Scientist: A lone tryptophan sits on a strand at this site on proteinase inhibitor I36 SMPI, from Streptomyces. What surrounds it, and how does a minibinder meet it?

The target sequence is: MSRTVRRLLCSAAMAGALGLAVPGGSAVADEPLDCPRIAGICVWSEPEGEGELRLVFRGERVELLDPPGLSVQNQTEIPWCLHEAAEFGDGPRRTLAAGETVRELEIKVQSLYEGSCYGPTDQGAAG

The starting minibinder is: NLSGLSNEEKIEVIFEALLDIVEDYIPYLKRKIKRLGLSEEDKKREWRKNKNSFLRDIRPRALRMLREAGVEEPEETAEEFLEFFDELLEESQ

In silico complex, binder last:
Amino acid sequence: MSRTVRRLLCSAAMAGALGLAVPGGSAVADEPLDCPRIAGICVWSEPEGEGELRLVFRGERVELLDPPGLSVQNQTEIPWCLHEAAEFGDGPRRTLAAGETVRELEIKVQSLYEGSCYGPTDQGAAG
Amino acid sequence: NLSGLSNEEKIEVIFEALLDIVEDYIPYLKRKIKRLGLSEEDKKREWRKNKNSFLRDIRPRALRMLREAGVEEPEETAEEFLEFFDELLEESQ
């Protein structure tokens, strides 16, 4: 264990300033779910924000969600592409608009990345 | 960008960023489990399931951040972070 990690562990009692910001108004689709404010996107394994929560942040790509996602909330100002197939494979996709919440996805999402969905030869604009 | 920081400073910045995520997750998990109305034994089981899923996601993120920053021994450092987060989450139940 490094000295730095040990020192950090000894001083980790920072008062948590929870940003309990009320989600900004409803998206065109659904009302917001209970998504931690620090996350860029919340993905839940069941509809209605139920089941297992997965947090995804700006700049990240997710090659596999296990279990797959069935509800989502995009807290970022950019769109994201949701794929039913793992590893951004061919098949059903959905562009999740900035600020959009979907309480019951029609596809079981296994992978995602920043940006609008593209054709089969463009597997995610972010590296 | 962490270029120009010492190895220890890089570790500190990355640890604090990940800790912010954990500290935001804890109240969410408390609300979720409280809402379910489970017995005390079932609450403990549900907490552990969610904790394990969360840590499974944090591990690759921690590794990526440490590697991209050029931290020495990023795998060992990530495991040390995860051990702390595991204990913190268990104590927060």

Colleague: That is the target's Trp44. The site also includes a strand carrying Leu53 and Leu55, loops rich in charged residues, and a largely hydrophobic helix near the N-terminus. The binder meets these with three helices. Every structure and binding outcome here is computed, with nothing measured in a laboratory. Each design makes a replacement in the incumbent, the best binder so far, and is compared with it.

Scientist: Would Phe15Met be a step backward for this binder?

Colleague: No, the prediction is more like standing still, so the incumbent stays. Phe15, in the binder's first helix, rests against the target's Leu8 and Leu9. Methionine finds no lasting partner, and binder Ile11 loses touch with target Thr4. These contacts appear to be dispensable.

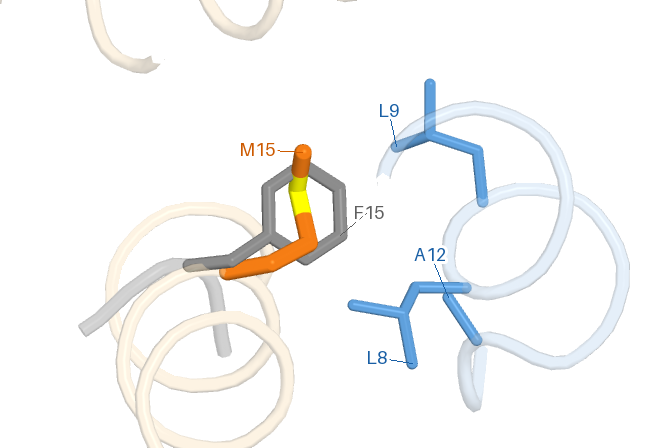
Phe15Met is shown near target Leu8, Leu9 and Ala12, with the old side chain gray, the new one orange and the target's residues blue. Dashes in these pictures mark polar contacts in a single prediction; some don't hold up in repeat predictions, and the text doesn't count them.

Scientist: Choose one label for Phe54Tyr: beneficial, detrimental, or neutral.

Colleague: Detrimental, by a large predicted margin. Either ring, on the second helix, only grazes target Leu55, but with tyrosine the binder shifts. Its Asp57 comes near the like-charged target Glu52, and its Asp24 loses a hydrogen bond to the target's Ile38 backbone. The added hydroxyl may be hard to accommodate without disturbing the fit.

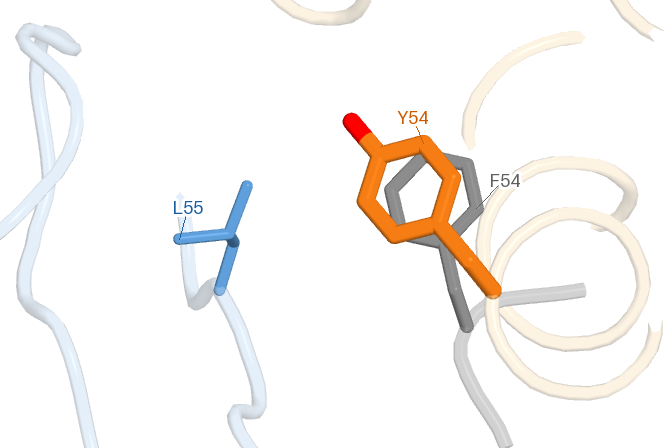
Phe54Tyr is shown beside target Leu55.

Scientist: Does Tyr28Phe bring about stronger binding than the incumbent's?

Colleague: No, predicted binding weakens greatly. Tyr28, in the first helix, lies against the target's Asp34, Pro36 and Leu53 and hydrogen-bonds to Trp44. Phenylalanine preserves the packing but lacks the hydroxyl for that bond, which suggests the link to Trp44 matters a great deal.

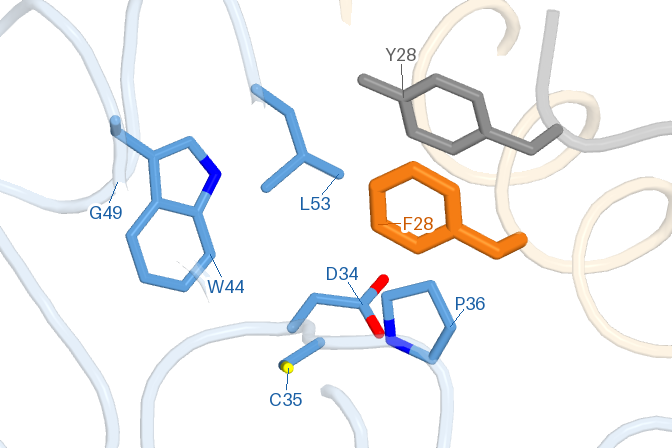
Tyr28Phe is shown among target Asp34, Pro36, Trp44 and Leu53.

Scientist: Would Glu12Thr set the binder back?

Colleague: No, it is expected to hold about level, and is not kept. Glu12, in the first helix, leans on target Leu8, while the shorter threonine has no consistent contact. Binder Ile11 also leaves target Thr4, and binder Tyr28 leaves target Asp34. As at position 15, touching Leu8 seems to count for little.

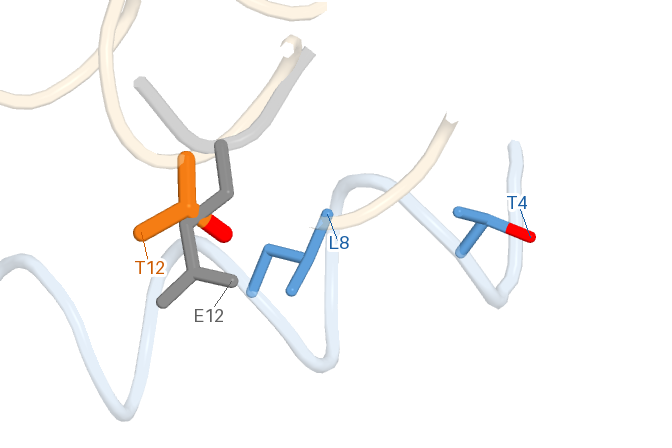
Glu12Thr is shown near target Thr4 and Leu8.

Scientist: Is Tyr25Lys beneficial, detrimental, or neutral?

Colleague: Strongly detrimental in the prediction. Tyr25, in the first helix, sits against target Leu53. With lysine, the binder cannot be placed reliably, so there are no new contacts to interpret. A flexible, charged chain is plausibly a poor substitute for a ring beside that leucine.

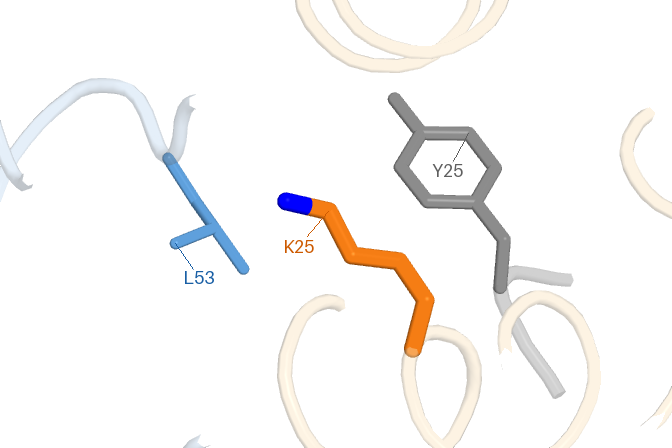
Tyr25Lys is shown with target Leu53.

Scientist: Does Ile21Leu give stronger binding than the incumbent has?

Colleague: No, modelled binding weakens. Ile21, in the first helix, touches target Phe57. Leucine touches it too and reaches target Leu55 as well, so the contacts do not explain the decline. The two side chains are the same size but branch differently, and shape may be what counts.

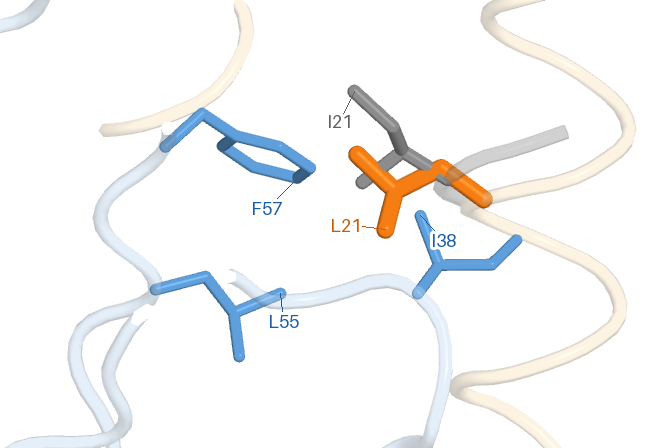
Ile21Leu is shown near target Ile38, Leu55 and Phe57.

Scientist: Would Lys32Arg be a step backward?

Colleague: No, a predicted step forward, and this design becomes the incumbent. Lys32, in the first helix, hydrogen-bonds to the backbone of target Gly51. Arginine retains that bond, settles against the glycine and adds a salt bridge to target Glu50. Its broad guanidinium group can donate hydrogen bonds in several directions, which probably suits this acidic loop.

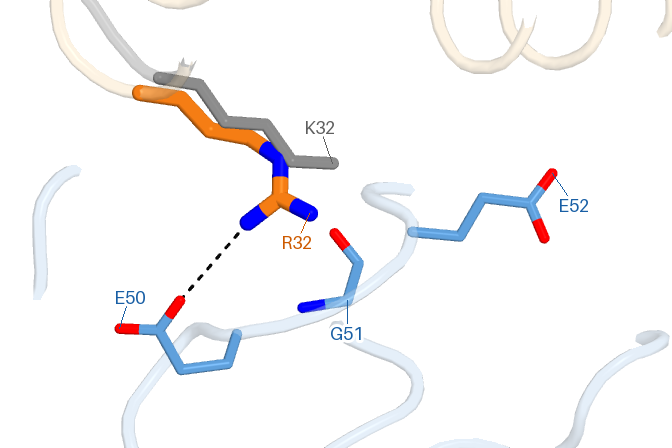
Lys32Arg is shown beside target Glu50, Gly51 and Glu52.

Scientist: Which label fits Arg56Thr: beneficial, detrimental, or neutral?

Colleague: Detrimental, with a large computed loss. From the second helix, Arg56 forms a salt bridge with target Glu52 and a hydrogen bond to the target's Asp66 backbone. Threonine makes neither, and binder Arg32 loses its bridge to target Glu50 too. The position seems to need both reach and positive charge.

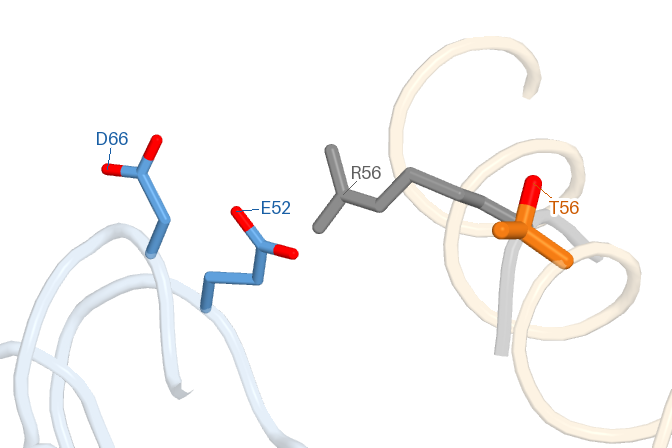
Arg56Thr is shown with target Glu52 and Asp66.

Scientist: Does Arg35Tyr bring about stronger binding than the incumbent's?

Colleague: No, binding is predicted to weaken. In the incumbent, Arg35 on the first helix forms a salt bridge with target Glu50, and tyrosine substitutes a neutral hydrogen bond. Binder Arg32 moves its packing from target Gly51 to Glu50, and binder Glu8 pairs with target Arg7. Those gains apparently do not repay the lost charge.

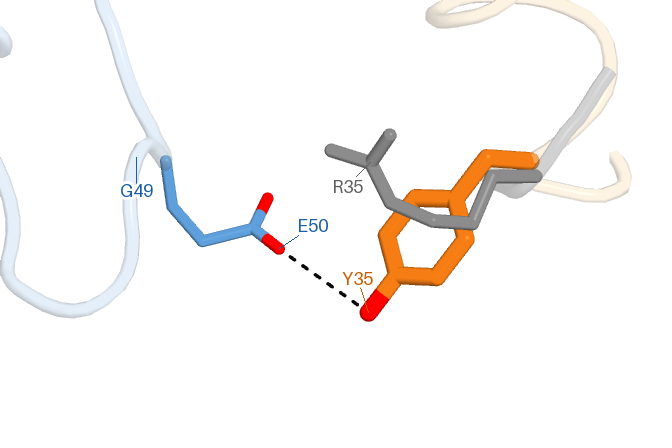
Arg35Tyr is shown near target Gly49 and Glu50.

Scientist: Would Phe84Tyr be a step backward for the binder?

Colleague: No, closer to standing still in the prediction, so the incumbent remains. Phe84, in the third helix, touches target Leu9, whereas tyrosine holds no stable contact. The binder shifts: its Asp24 lets go of the target's Pro36 to Ile38 loop, while its Asp57 and Ile58 engage target Leu55 and Phe57, respectively. Gains and losses may roughly cancel.

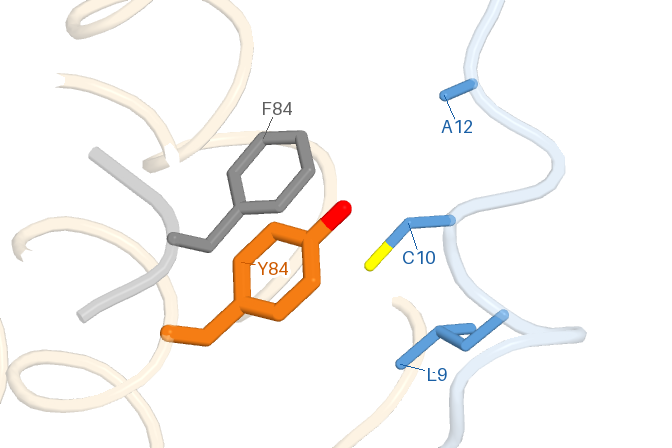
Phe84Tyr is shown near target Leu9, Cys10 and Ala12.

Scientist: Choose a label for Ile21Val: beneficial, detrimental, or neutral.

Colleague: Detrimental, as modelled. Valine still touches target Phe57, so again no lost contact accounts for it. Valine has isoleucine's branching with less bulk, and leucine has the bulk with different branching. Since both fare worse, I infer that this spot favors isoleucine's particular shape.

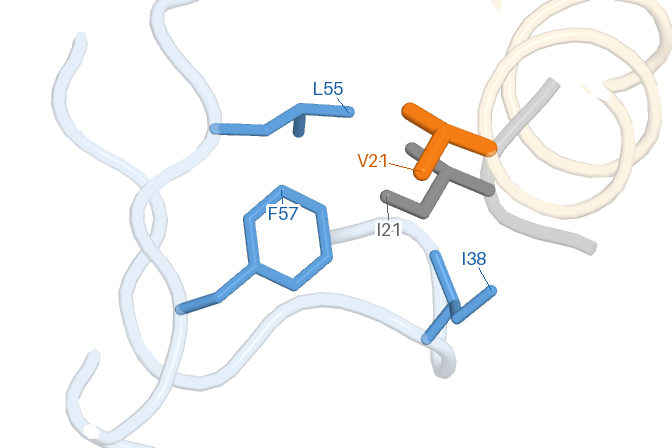
Ile21Val is shown near target Ile38, Leu55 and Phe57.

Scientist: Does Glu80Asn improve on the incumbent's binding?

Colleague: No, weaker binding is expected. Glu80, in the third helix, lies against target Met1 and hydrogen-bonds to the target's Ser2 backbone. Asparagine sustains neither contact. Being shorter and uncharged, it is probably less able to reach and hold the start of the target chain.

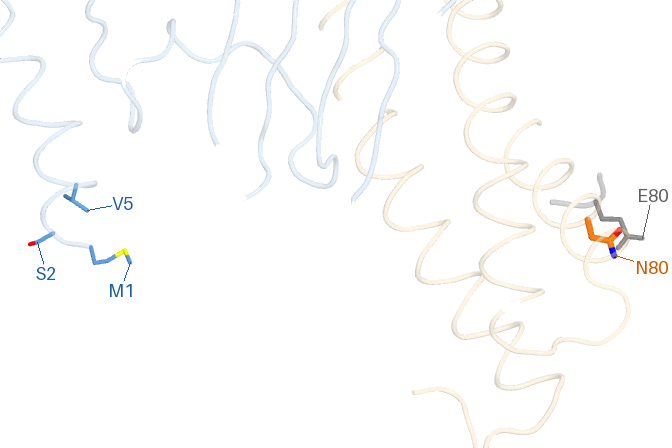
Glu80Asn is shown with target Met1, Ser2 and Val5.

Scientist: Would Arg56Tyr be a step backward?

Colleague: Yes, predicted binding worsens sharply. The salt bridge to target Glu52 and the bond to the target's Asp66 backbone both disappear, with nothing lasting in their place. A large polar side chain thus fails as the small threonine does, which points to arginine's charge and hydrogen-bonding geometry over mere size.

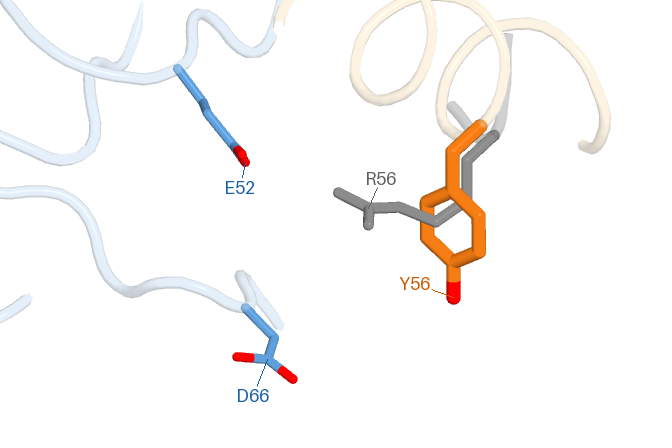
Arg56Tyr is shown with target Glu52 and Asp66.

Scientist: Beneficial, detrimental, or neutral: which is Arg61Ala?

Colleague: Neutral by prediction, and not carried forward. Arg61, in the second helix, bonds to the target's Leu55 backbone, touches Phe57 and forms a salt bridge with Glu60. Alanine still touches Phe57, and its own backbone bonds to Glu60. The binder shifts, its Asp24 losing hold of target Arg37 and Ile38 while its Asp57 takes over the bond to Leu55. That rearrangement may cover for the arginine.

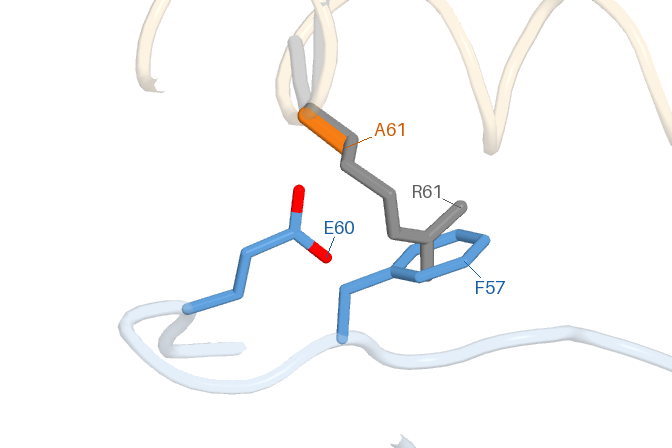
Arg61Ala is shown near target Phe57 and Glu60, with the old binder laid onto the new pose.

Scientist: Does Asp24Ser bring about stronger binding than the incumbent's?

Colleague: Yes, stronger binding is predicted, and this is the new incumbent. Asp24, in the first helix, touches the target's Pro36 and Ile38 and bonds to the backbone of Arg37 and Ile38. Serine keeps just the Arg37 bond and nestles against that residue. Elsewhere, binder Asp57 replaces binder Arg61 in bonding to target Leu55, binder Arg56 meets target Arg54, and binder Glu8 pairs with target Arg7. Binder Arg32 loses its bridge to target Glu50, so that bridge seems optional. A small, neutral hydroxyl may be easier to tuck against the loop than a carboxylate.

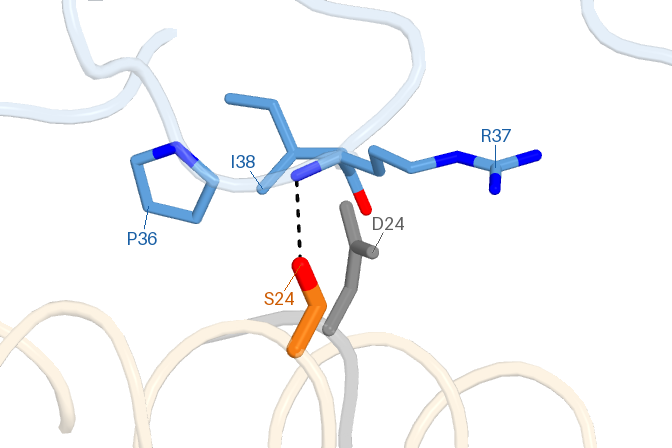
Asp24Ser is shown beside target Pro36, Arg37 and Ile38.

Scientist: Would Arg32Gly move the binder backward?

Colleague: Yes, computed binding falls a long way. Glycine has no side chain to bond to the target's Gly51 backbone, as lysine and arginine both do. Binder Glu8 and Arg56 also lose their contacts with target Arg7 and Arg54, respectively. The missing bond is a likely cause, though glycine may also loosen the helix.

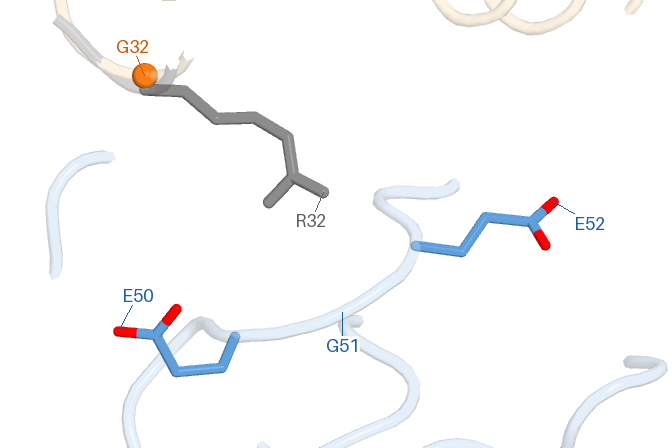
Arg32Gly is shown beside target Glu50, Gly51 and Glu52.

Scientist: Choose one label for Arg31Pro: beneficial, detrimental, or neutral.

Colleague: Neutral in the prediction, leaving the incumbent in place. Arg31, in the first helix, forms a salt bridge with target Asp34, and proline gives that up. Binder Arg32 switches its backbone partner from target Gly51 to Gly49 and regains the bridge to Glu50, perhaps compensating. Proline usually strains a helix, so I would not treat this as a general tolerance.

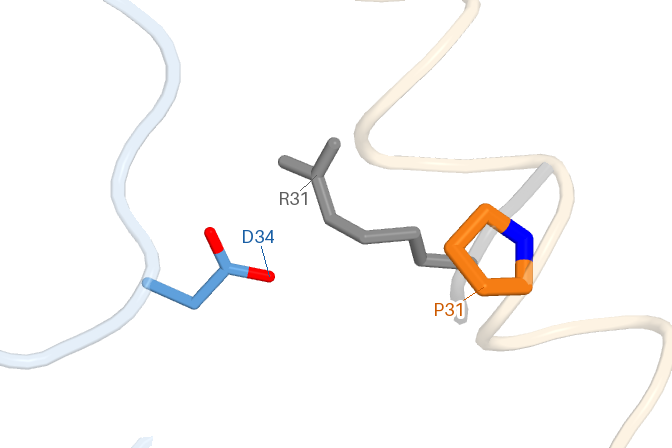
Arg31Pro is shown with target Asp34.

Scientist: Does Ser24Trp yield stronger binding than the incumbent's?

Colleague: No, modelled binding is far weaker. Serine's bond to the target's Arg37 backbone is gone, and tryptophan lies against target Pro36 and Leu53 as the binder shifts. Binder Arg35 and Arg61 gain salt bridges, but binder Tyr28 leaves target Pro36, Phe54 leaves target Leu55, and Arg56 loses its bridge to target Glu52. The bulky ring seems to push important neighbors out of place.

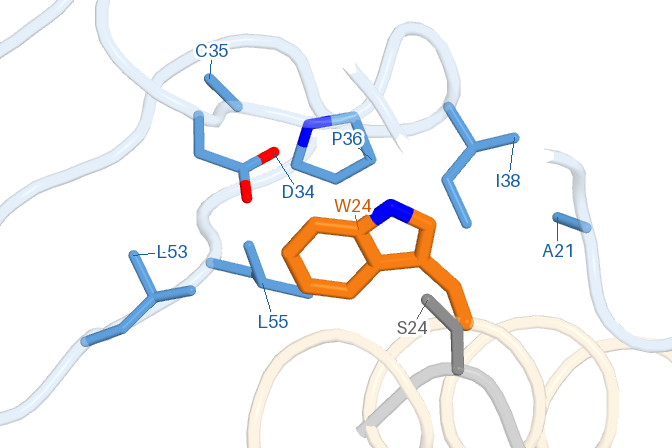
Ser24Trp is shown among target Asp34, Pro36, Ile38, Leu53 and Leu55.

Scientist: Which design is best overall?

Colleague: The one carrying Lys32Arg+Asp24Ser. Its predicted binding is far better than the starting binder's, and its interface is modelled with confidence.

Its sequence is: NLSGLSNEEKIEVIFEALLDIVESYIPYLKRRIKRLGLSEEDKKREWRKNKNSFLRDIRPRALRMLREAGVEEPEETAEEFLEFFDELLEESQ

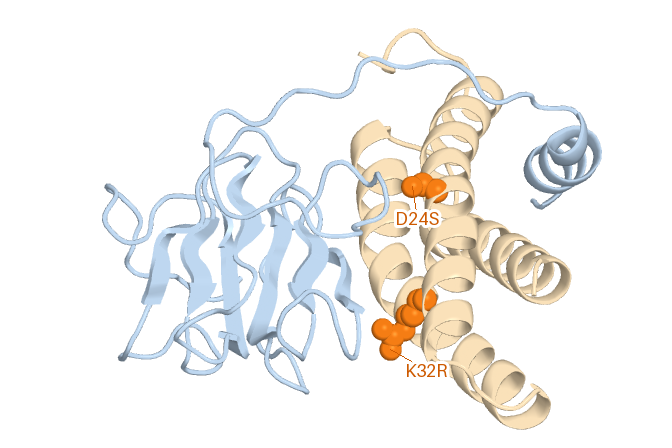
The whole final complex is shown with the target pale blue, the binder pale orange and the side chains that differ from the start as orange spheres.

Scientist: So what does this target want from a binder?

Colleague: The predictions favor a close fit along the middle of the first helix. Binder position 28 wants tyrosine, with its hydroxyl directed at target Trp44. Position 25 prefers tyrosine to lysine, although its contact with target Leu53 is not evident in the final complex. Position 21 wants isoleucine against target Phe57, and position 24 does best with a small, neutral serine that bonds to the target's Arg37 backbone.

They also favor arginines at binder positions 32, 35 and 56, facing the target's Asp34 and its acidic Glu50 to Glu52 loop. Phenylalanine is preferred at binder position 54, beside target Leu55, and glutamate at 80, near the target's N-terminus. Binder positions 12, 15, 31, 61 and 84 each tolerate the replacement tried, without a predicted gain.

What the predictions discourage is bulk at 24, removing the hydroxyl at 28 or adding one at 54, reshaping the side chain at 21, and giving up the positive charge at 32, 35 or 56.